# Shaping a nanobody against a Paenibacillus CYTH protein

A protein surface made of strands and loops poses a mixed chemical problem. Exposed backbone needs hydrogen-bond partners, hydrophobic side chains favor being covered, and nearby charges resist losing their water. Here a 125-residue nanobody faces such a surface on a CYTH domain-containing protein from Paenibacillus.

Target sequence: MAQEIERKWLLEAGELNVPGELKVIREQRIEQTYLAIHEAEELRIRAITDLGSGEVIHTHTFKRGWGIAREEVEYTISEGLYDQMIRLSGTTPLLKVRTTAELDGLHLEIDRYEQLDMTVVEVEFGSMAEAERFEPPAWFGLDISTNRSYSNKKVWQDLNPGR

Starting binder: QVQLVESGGGVVQTGDSLMLSCTVSGHTSNISAMGWFRQTPRKQREFVAAIIVSTDLRIYGNSVKGRFTVSRDNAKNMVYLRMNSLKPEDTAVYFCAVVVSREGYTLAAADFDYWGQGTQVTVSS

Folding the sequences together gives this model.
Amino acid sequence: MAQEIERKWLLEAGELNVPGELKVIREQRIEQTYLAIHEAEELRIRAITDLGSGEVIHTHTFKRGWGIAREEVEYTISEGLYDQMIRLSGTTPLLKVRTTAELDGLHLEIDRYEQLDMTVVEVEFGSMAEAERFEPPAWFGLDISTNRSYSNKKVWQDLNPGR
Amino acid sequence: QVQLVESGGGVVQTGDSLMLSCTVSGHTSNISAMGWFRQTPRKQREFVAAIIVSTDLRIYGNSVKGRFTVSRDNAKNMVYLRMNSLKPEDTAVYFCAVVVSREGYTLAAADFDYWGQGTQVTVSS
Repeated sequence: MAQEIERKWLLEAGELNVPGELKVIREQRIEQTYLAIHEAEELRIRAITDLGSGEVIHTHTFKRGWGIAREEVEYTISEGLYDQMIRLSGTTPLLKVRTTAELDGLHLEIDRYEQLDMTVVEVEFGSMAEAERFEPPAWFGLDISTNRSYSNKKVWQDLNPGR
Repeated sequence: QVQLVESGGGVVQTGDSLMLSCTVSGHTSNISAMGWFRQTPRKQREFVAAIIVSTDLRIYGNSVKGRFTVSRDNAKNMVYLRMNSLKPEDTAVYFCAVVVSREGYTLAAADFDYWGQGTQVTVSS
């Protein structure tokens, strides 16, 4: 089981003054469904469509923990297995579009949520020391890395009341 | 095939505001980015601003940051450039341009696939 170390910021107002040196690497549509959530543990599946090529992959992810450092196991699953899990779930997936980009050597994942007015930038780090010393550019907004109200599982739960 | 038509250019005074519009038509479903460039005589086209369509990210050149705002109207296939606090140095022909979907791109002029005819903006003292 690997550790993921990640910080996140809210990009407020939806309109950003991003510097013009941005290099766009890829653009993807992500459909995300949680299968089970219990305490600090979660199971989720995704359908990920590359908007340039149209290719689709499906993944299953287990995560455990709180905060910016969490345990993670993720692997590709077949479309048939994904479809079966979706049918059994009967829930509304979380929908977002991701731009993966580089800016001055920094690798960014920028997610625009389609079902609410929210855009988030994520940065993954190789160590806690790197994460702690990272100073975000001025156009990054509120640090939401440890705010559970902005977690993807909370957003998904809000889309599926009574689950 | 994509067609682009700019409008809204004209003569204004230093400190004025102006809004340019670009109508985008044709096969627009595969557009990844919409942007604005400008050109003065004997200079290369300068990047002004762009929107990444999938995530609505707004990107600005250093010379216009804080003064110009790029936006779009998805329902009308329009992209706009609001220019505030105009200076004589902003005098140029302004071009609307788009990037068609592909793997990886920058906001250099060479990466833009379709261009409008341009509209003149003149800022007098």

All structures and binding outcomes here are predictions, with no measurements behind them. Numbering runs sequentially along each chain and follows no antibody scheme.

Initially, the binder's CDR2 loop lies against target Leu16, Val97, Thr99, Ile110 and Arg112, while its CDR3 loop pairs with the backbone of target Val24 and Ile25. Each trial applies script-chosen mutations to the running best.

## Trial 1: T55Y and Y105F

Binder Thr55 rests on target Val97 and Arg112 and hydrogen-bonds to Thr99. Binder Tyr105 lies against target Val24, pairing with its backbone.

With T55Y and Y105F, the binder may well bind far less avidly, so the starting design stays. No reliable complex emerges. Tyrosine may be too bulky at position 55, though this trial cannot separate the mutations.

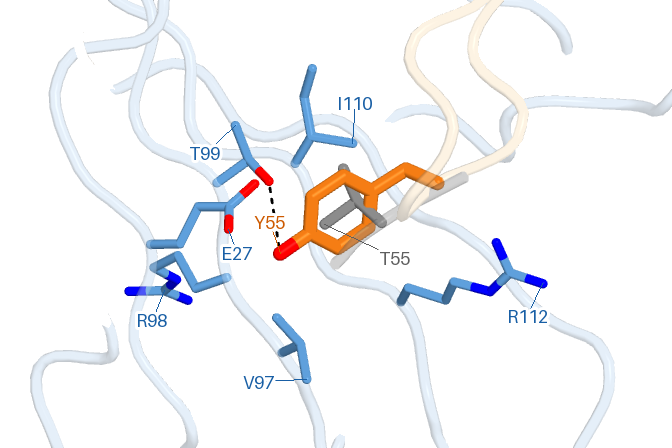
T55Y near target Val97, Thr99 and Arg112, with the old side chain gray, the new one orange and target residues blue. Each close-up shows one of several predicted models, with close polar atoms joined by dashes; the text counts only contacts that most of the models share.

## Trial 2: D56N and G104L

Binder Asp56 grazes target Gly14 and Arg112, and binder Gly104 shares a backbone hydrogen bond with target Ile25.

Probably, D56N and G104L leave the binder binding less tightly, and both are dropped. Asn56 meets target Arg112, Leu104 covers target Lys23 and Ile25, and binder Leu107 gains a backbone bond to target Leu22. These added contacts do not explain the decline.

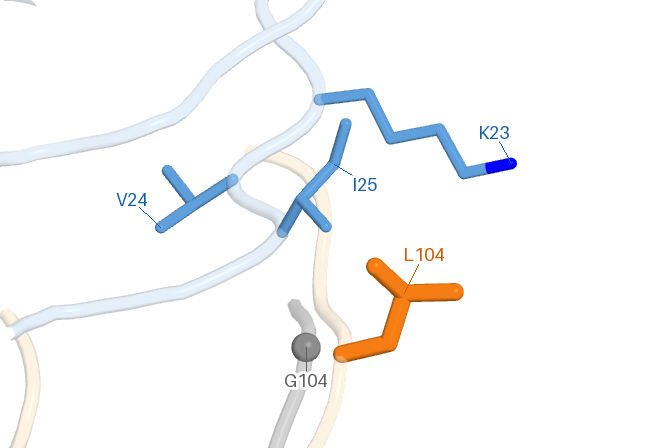
G104L beside target Lys23, Val24 and Ile25.

## Trial 3: T55E and G104I

These mutations replace binder Thr55, hydrogen-bonded to target Thr99, and binder Gly104, paired with target Ile25.

The predicted verdict is a severely impaired binder, which is discarded. Its placement is too uncertain to assign contacts. One plausible cost is stripping water from glutamate beside the target's hydrophobic Val97 and Ile110.

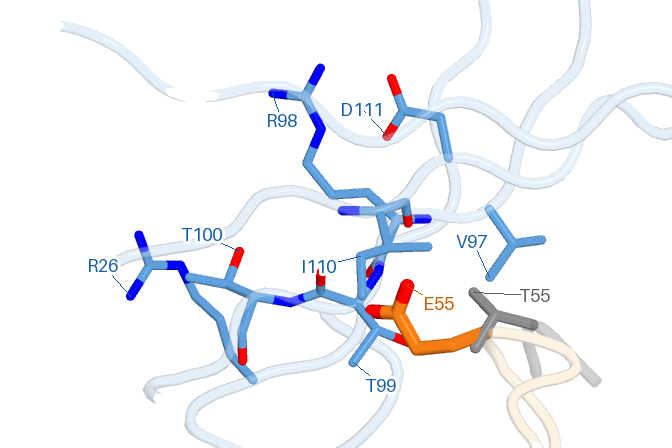
T55E, laid onto the earlier design's pose, near target Val97, Thr99 and Ile110.

## Trial 4: S32G and T55K

Binder Ser32, in CDR1, only brushes target Glu27, while binder Thr55 sits among target Val97, Thr99 and Arg112.

With S32G and T55K, binding may well be much weaker, and the starting design remains. The model finds no dependable arrangement. Lysine could be repelled by target Arg112, and glycine could loosen CDR1.

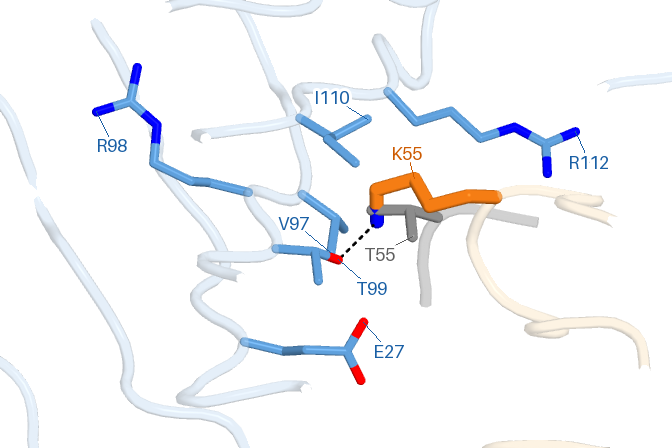
T55K near target Val97, Thr99 and Arg112.

## Trial 5: S32Q and G104Q

Glutamine replaces both binder Ser32, scarcely reaching target Glu27, and binder Gly104, which offers target Ile25 only backbone.

The pair probably tightens binding, and this becomes the running best. Gln32 hydrogen-bonds to target Glu27. Gln104 lies along target Lys23 and Ile25 and hydrogen-bonds to the lysine, while binder Leu57 gains contact with target Gly14. Glutamine's reach and neutral polar tip may suit these charged neighbors, though neither mutation can claim the gain alone.

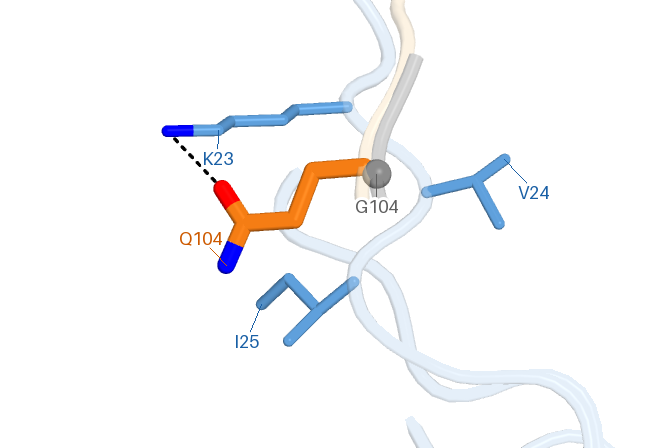
G104Q beside target Lys23, Val24 and Ile25.

## Trial 6: S54V and D56G

Binder Ser54 hydrogen-bonds to target Glu27 and, through its backbone, to Arg112. Binder Asp56 skims target Gly14 and Arg112.

For S54V with D56G, the computed verdict is an impaired binder, so neither is kept. Val54 retains the backbone bond and presses against target Glu27 and Leu51, while binder Leu57 leaves target Gly14. Covering a carboxylate while removing its hydrogen-bond partner may be costly.

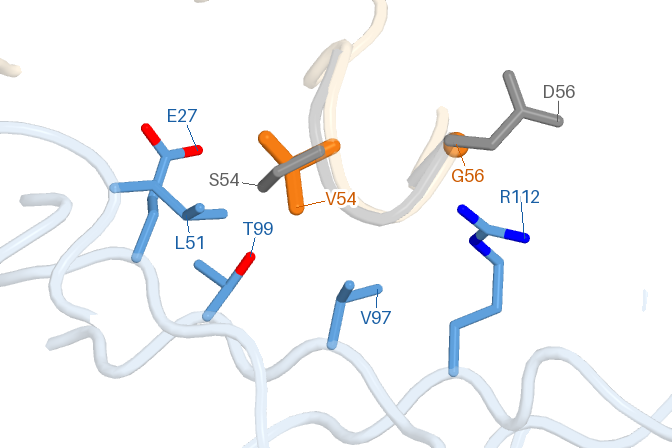
S54V and D56G near target Glu27, Leu51 and Arg112.

## Trial 7: D56G and Y105H

Binder Asp56 has only glancing contacts, whereas binder Tyr105 sits on target Val24 and now hydrogen-bonds to Glu27.

With D56G and Y105H, the binder may well hold far less firmly, and the running best stands. No trustworthy pose results. The smaller, more polar histidine may cover target Val24 poorly.

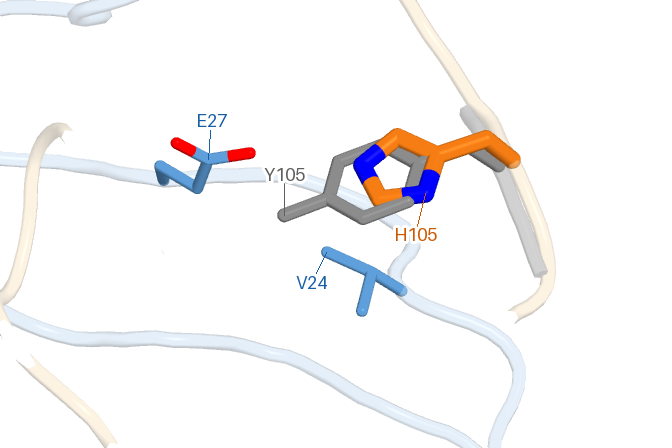
Y105H beside target Val24 and Glu27.

## Trial 8: L57F, R58K and L107V

Binder Leu57 touches target Gly14, Leu16 and Ile110. Binder Arg58 pairs with the backbone of target Gly14 and Leu16, and binder Leu107 rests on target Leu22.

Probably, L57F, R58K and L107V loosen binding, and they are set aside. Phe57 reaches further, adding target Leu11, Leu22 and Trp139, but Lys58 loses the backbone bonds and Val107 hardly reaches target Leu22. The extra aromatic packing apparently fails to offset these losses.

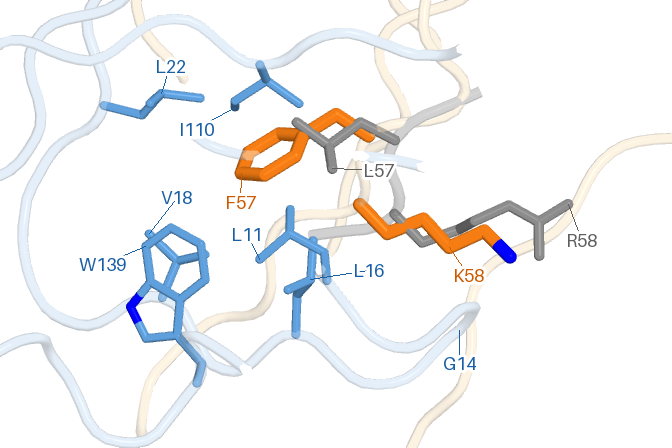
L57F and R58K among target Leu11, Gly14, Leu16, Ile110 and Trp139.

## Trial 9: S54A, T55I and S101N

Binder Ser54 and Thr55 hydrogen-bond to target Glu27 and Thr99, respectively. Binder Ser101 has no lasting target contact.

For S54A, T55I and S101N, the predicted verdict is an improved binder, and all three carry forward. Ile55 nestles against target Val97, Thr99, Ile110 and Arg112, and binder Asp56 gains a salt bridge to that arginine. Ala54 touches lightly and Asn101 remains unengaged. Isoleucine keeps threonine's branched shape while adding hydrophobic surface, which may help outweigh the lost hydrogen bonds.

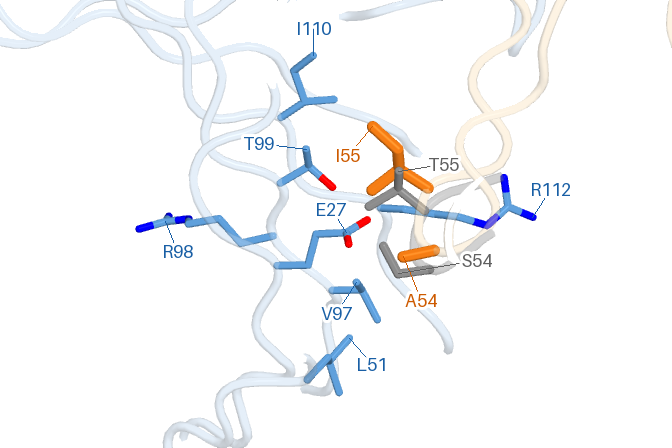
T55I and S54A near target Glu27, Val97, Thr99, Ile110 and Arg112.

## Trial 10: I55E and Q104M

Binder Ile55 covers the patch around target Val97 and Ile110, and binder Gln104 hydrogen-bonds to target Lys23.

With I55E and Q104M, affinity may well fall sharply, so both are rejected. Glu55 hydrogen-bonds to target Thr99 but loses Ile110, and binder Asp56 loses its salt bridge. Met104 keeps the packing without the hydrogen bond. The new bonds probably cannot repay the cost of partly burying a charge.

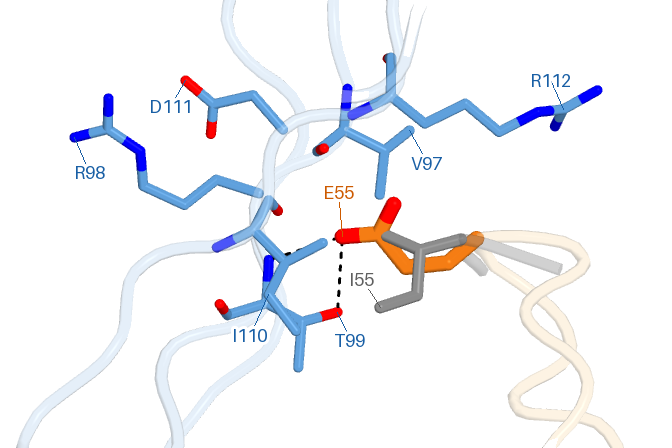
I55E near target Val97, Thr99, Ile110 and Arg112.

## Trial 11: R58H and Y105G

Binder Arg58 pairs with target Gly14 and Leu16 and leans on Glu15. Binder Tyr105 engages target Val24 and Glu27.

Probably, R58H and Y105G leave the binder binding far less tightly, and neither survives. The complex cannot be modelled with confidence. Glycine removes the ring and adds flexibility, which could undermine both packing and backbone pairing.

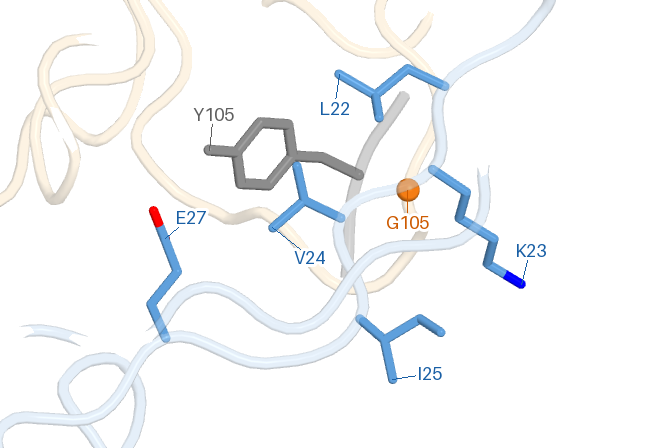
Y105G, laid onto the earlier design's pose, near target Val24 and Glu27.

## Trial 12: Q32E and I55W

Binder Gln32 hydrogen-bonds to target Glu27, and binder Ile55 fits against target Val97, Thr99, Ile110 and Arg112.

The computed verdict on Q32E with I55W is a greatly impaired binder, leaving the running best unchanged. Without a credible pose, explanations are tentative: Glu32 could repel target Glu27, and tryptophan could overfill the space at 55.

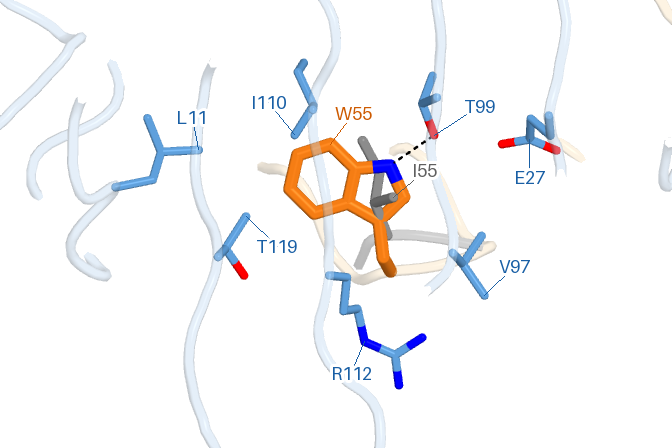
I55W near target Val97, Thr99, Ile110 and Arg112.

## Trial 13: I52P and I55R

Binder Ile52 lightly touches target Leu22, Val24, Glu27 and Thr99, while binder Ile55 packs beside target Arg112.

With I52P and I55R, the binder may well bind much less avidly, and both are discarded. No convincing placement appears. Proline may distort CDR2, and arginine would bring a long, positive side chain toward the target's own arginine.

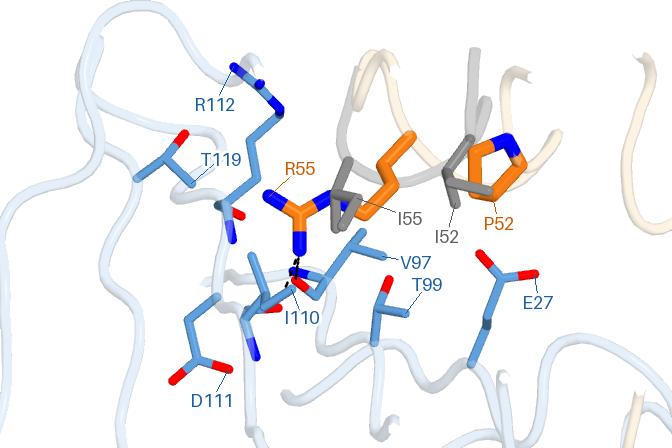
I55R and I52P near target Glu27, Thr99, Ile110 and Arg112.

## Trial 14: R58E and Y105F

Binder Arg58 makes backbone bonds to target Gly14 and Leu16. Binder Tyr105 covers target Val24 and hydrogen-bonds to Glu27.

Probably, R58E and Y105F leave binding about as tight as before, so the running best is retained. Phe105 keeps its packing and backbone bond with target Val24 but loses Glu27, and Glu58 merely grazes target Val18. The tyrosine hydroxyl seems dispensable here, which points toward T55Y as the problem in trial 1. Why the lost bonds at 58 cost so little is unclear.

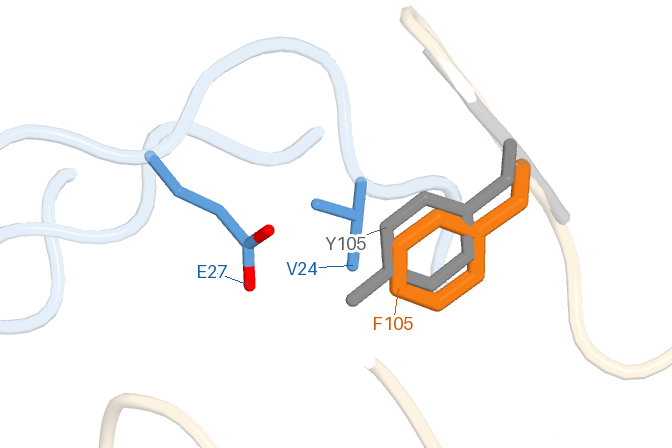
Y105F beside target Val24 and Glu27.

## Trial 15: D56G and L107N

Binder Asp56 forms a salt bridge with target Arg112, and binder Leu107 lies against target Leu22.

For D56G with L107N, the predicted verdict is an improved binder, the new running best. The salt bridge disappears, but Asn107 bonds to the backbone of target Leu22 through both its backbone and side chain. Binder Ala54, Tyr60 and Glu103 gain contacts with target Val97, Val18 and Ser53, respectively. Since D56G also appears in two losing variants, asparagine is the likelier contributor, though it is never tested alone.

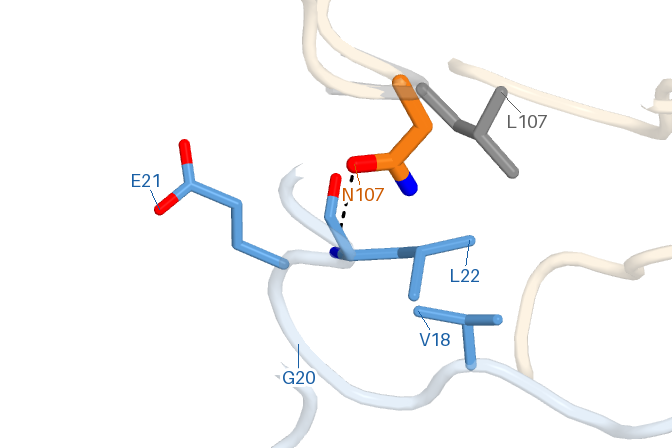
L107N beside target Gly20, Glu21 and Leu22.

## Trial 16: N101Q and N107D

Binder Asn101 just reaches target Gly52, while binder Asn107 holds the backbone of target Leu22.

With N101Q and N107D, binding may well weaken, so both asparagines stay. Gln101 remains peripheral, Asp107 loses the hydrogen bonds, and binder Thr106 parts from target Glu21. Aspartate lacks asparagine's side-chain donor and may also be repelled by that glutamate.

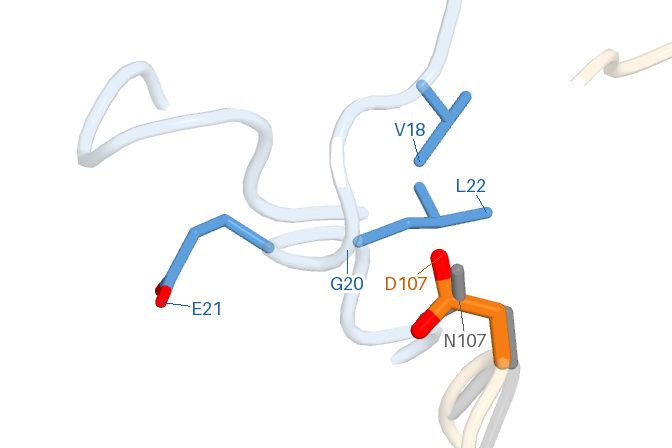
N107D beside target Gly20, Glu21 and Leu22.

## Trial 17: A54M, I55Y and N101K

Binder Ala54 touches target Val97, binder Ile55 covers target Thr99, Ile110 and Arg112, and binder Asn101 skims target Gly52.

Probably, A54M, I55Y and N101K leave binding far weaker, and none is kept. Tyr55 contacts target Leu51 and Val97 instead of Thr99 and Ile110, and Met54 only brushes Leu51. Lys101 gains a hydrogen bond to the backbone of target Gly52, apparently too little to compensate for a poorer CDR2 fit.

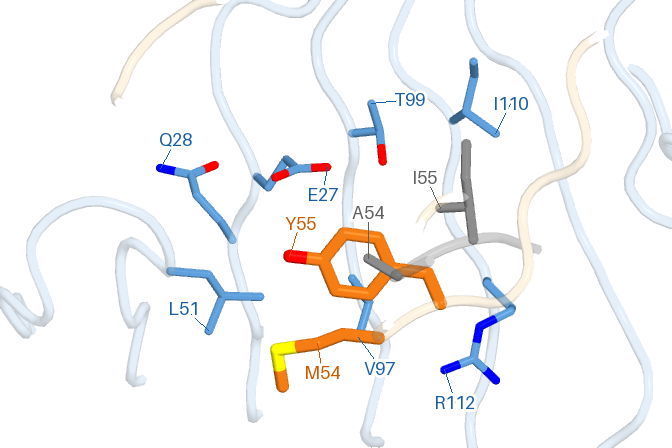
I55Y and A54M near target Leu51, Val97, Thr99 and Ile110.

## Trial 18: A54V, E103H and N107L

Binder Ala54 rests on target Val97, binder Glu103 touches target Ser53 near the like-charged Asp50, and binder Asn107 bonds to target Leu22.

The computed verdict on A54V, E103H and N107L is an impaired binder, which is not adopted. Val54 adds contact with target Glu27 and Leu51, His103 only grazes target Ile25, and Leu107 loses the hydrogen bonds. That loss, or valine against the carboxylate again, may outweigh any relief of charge repulsion.

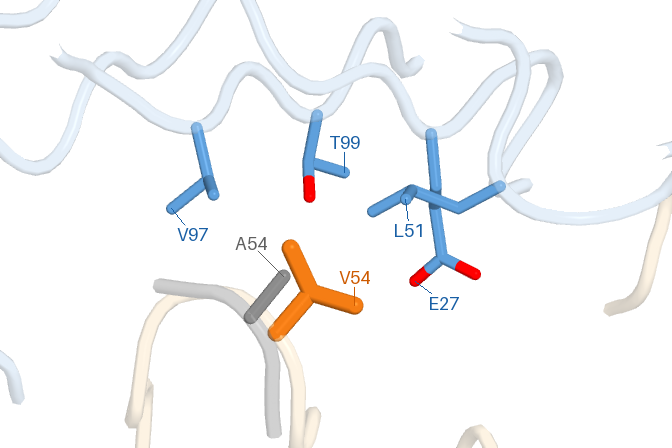
A54V near target Glu27, Leu51 and Val97.

## The final design: S32Q, S54A, T55I, D56G, S101N, G104Q and L107N

The overall best comes from trial 15 and includes the mutations from trials 5 and 9. It is predicted to bind far better than the starting design, with a confidently modelled interface.

Final sequence: QVQLVESGGGVVQTGDSLMLSCTVSGHTSNIQAMGWFRQTPRKQREFVAAIIVAIGLRIYGNSVKGRFTVSRDNAKNMVYLRMNSLKPEDTAVYFCAVVVNREQYTNAAADFDYWGQGTQVTVSS

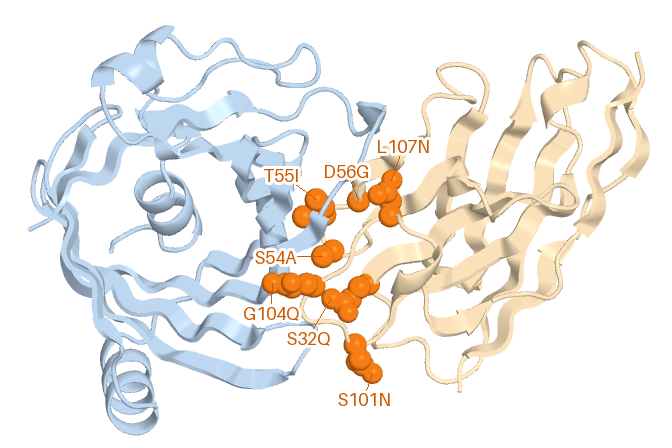
The final complex, with the target pale blue, the binder pale orange and side chains that differ from the start as orange spheres.

## What this target wants

Because mutations always arrive in groups, preferences at single positions are inferences. In CDR2, the predictions favor a compact hydrophobic side chain at binder position 55, with isoleucine covering target Thr99, Ile110 and Arg112, and a small neighbor such as alanine at 54. Binder residues 57 to 60 add packing and backbone pairing along target Gly14 to Val18.

In CDR3, they favor glutamine at 104 against target Ile25, tyrosine or phenylalanine at 105 over target Val24, and asparagine at 107 bonding to the backbone of target Leu22. In CDR1, glutamine at 32 offers a neutral donor to target Glu27.

The predictions argue against charged or aromatic residues at binder position 55, valine or methionine at 54, glycine or histidine at 105, and acids at 32 or 107. Overall, they favor close fit and neutral hydrogen-bond partners over side chains that simply touch more of the target.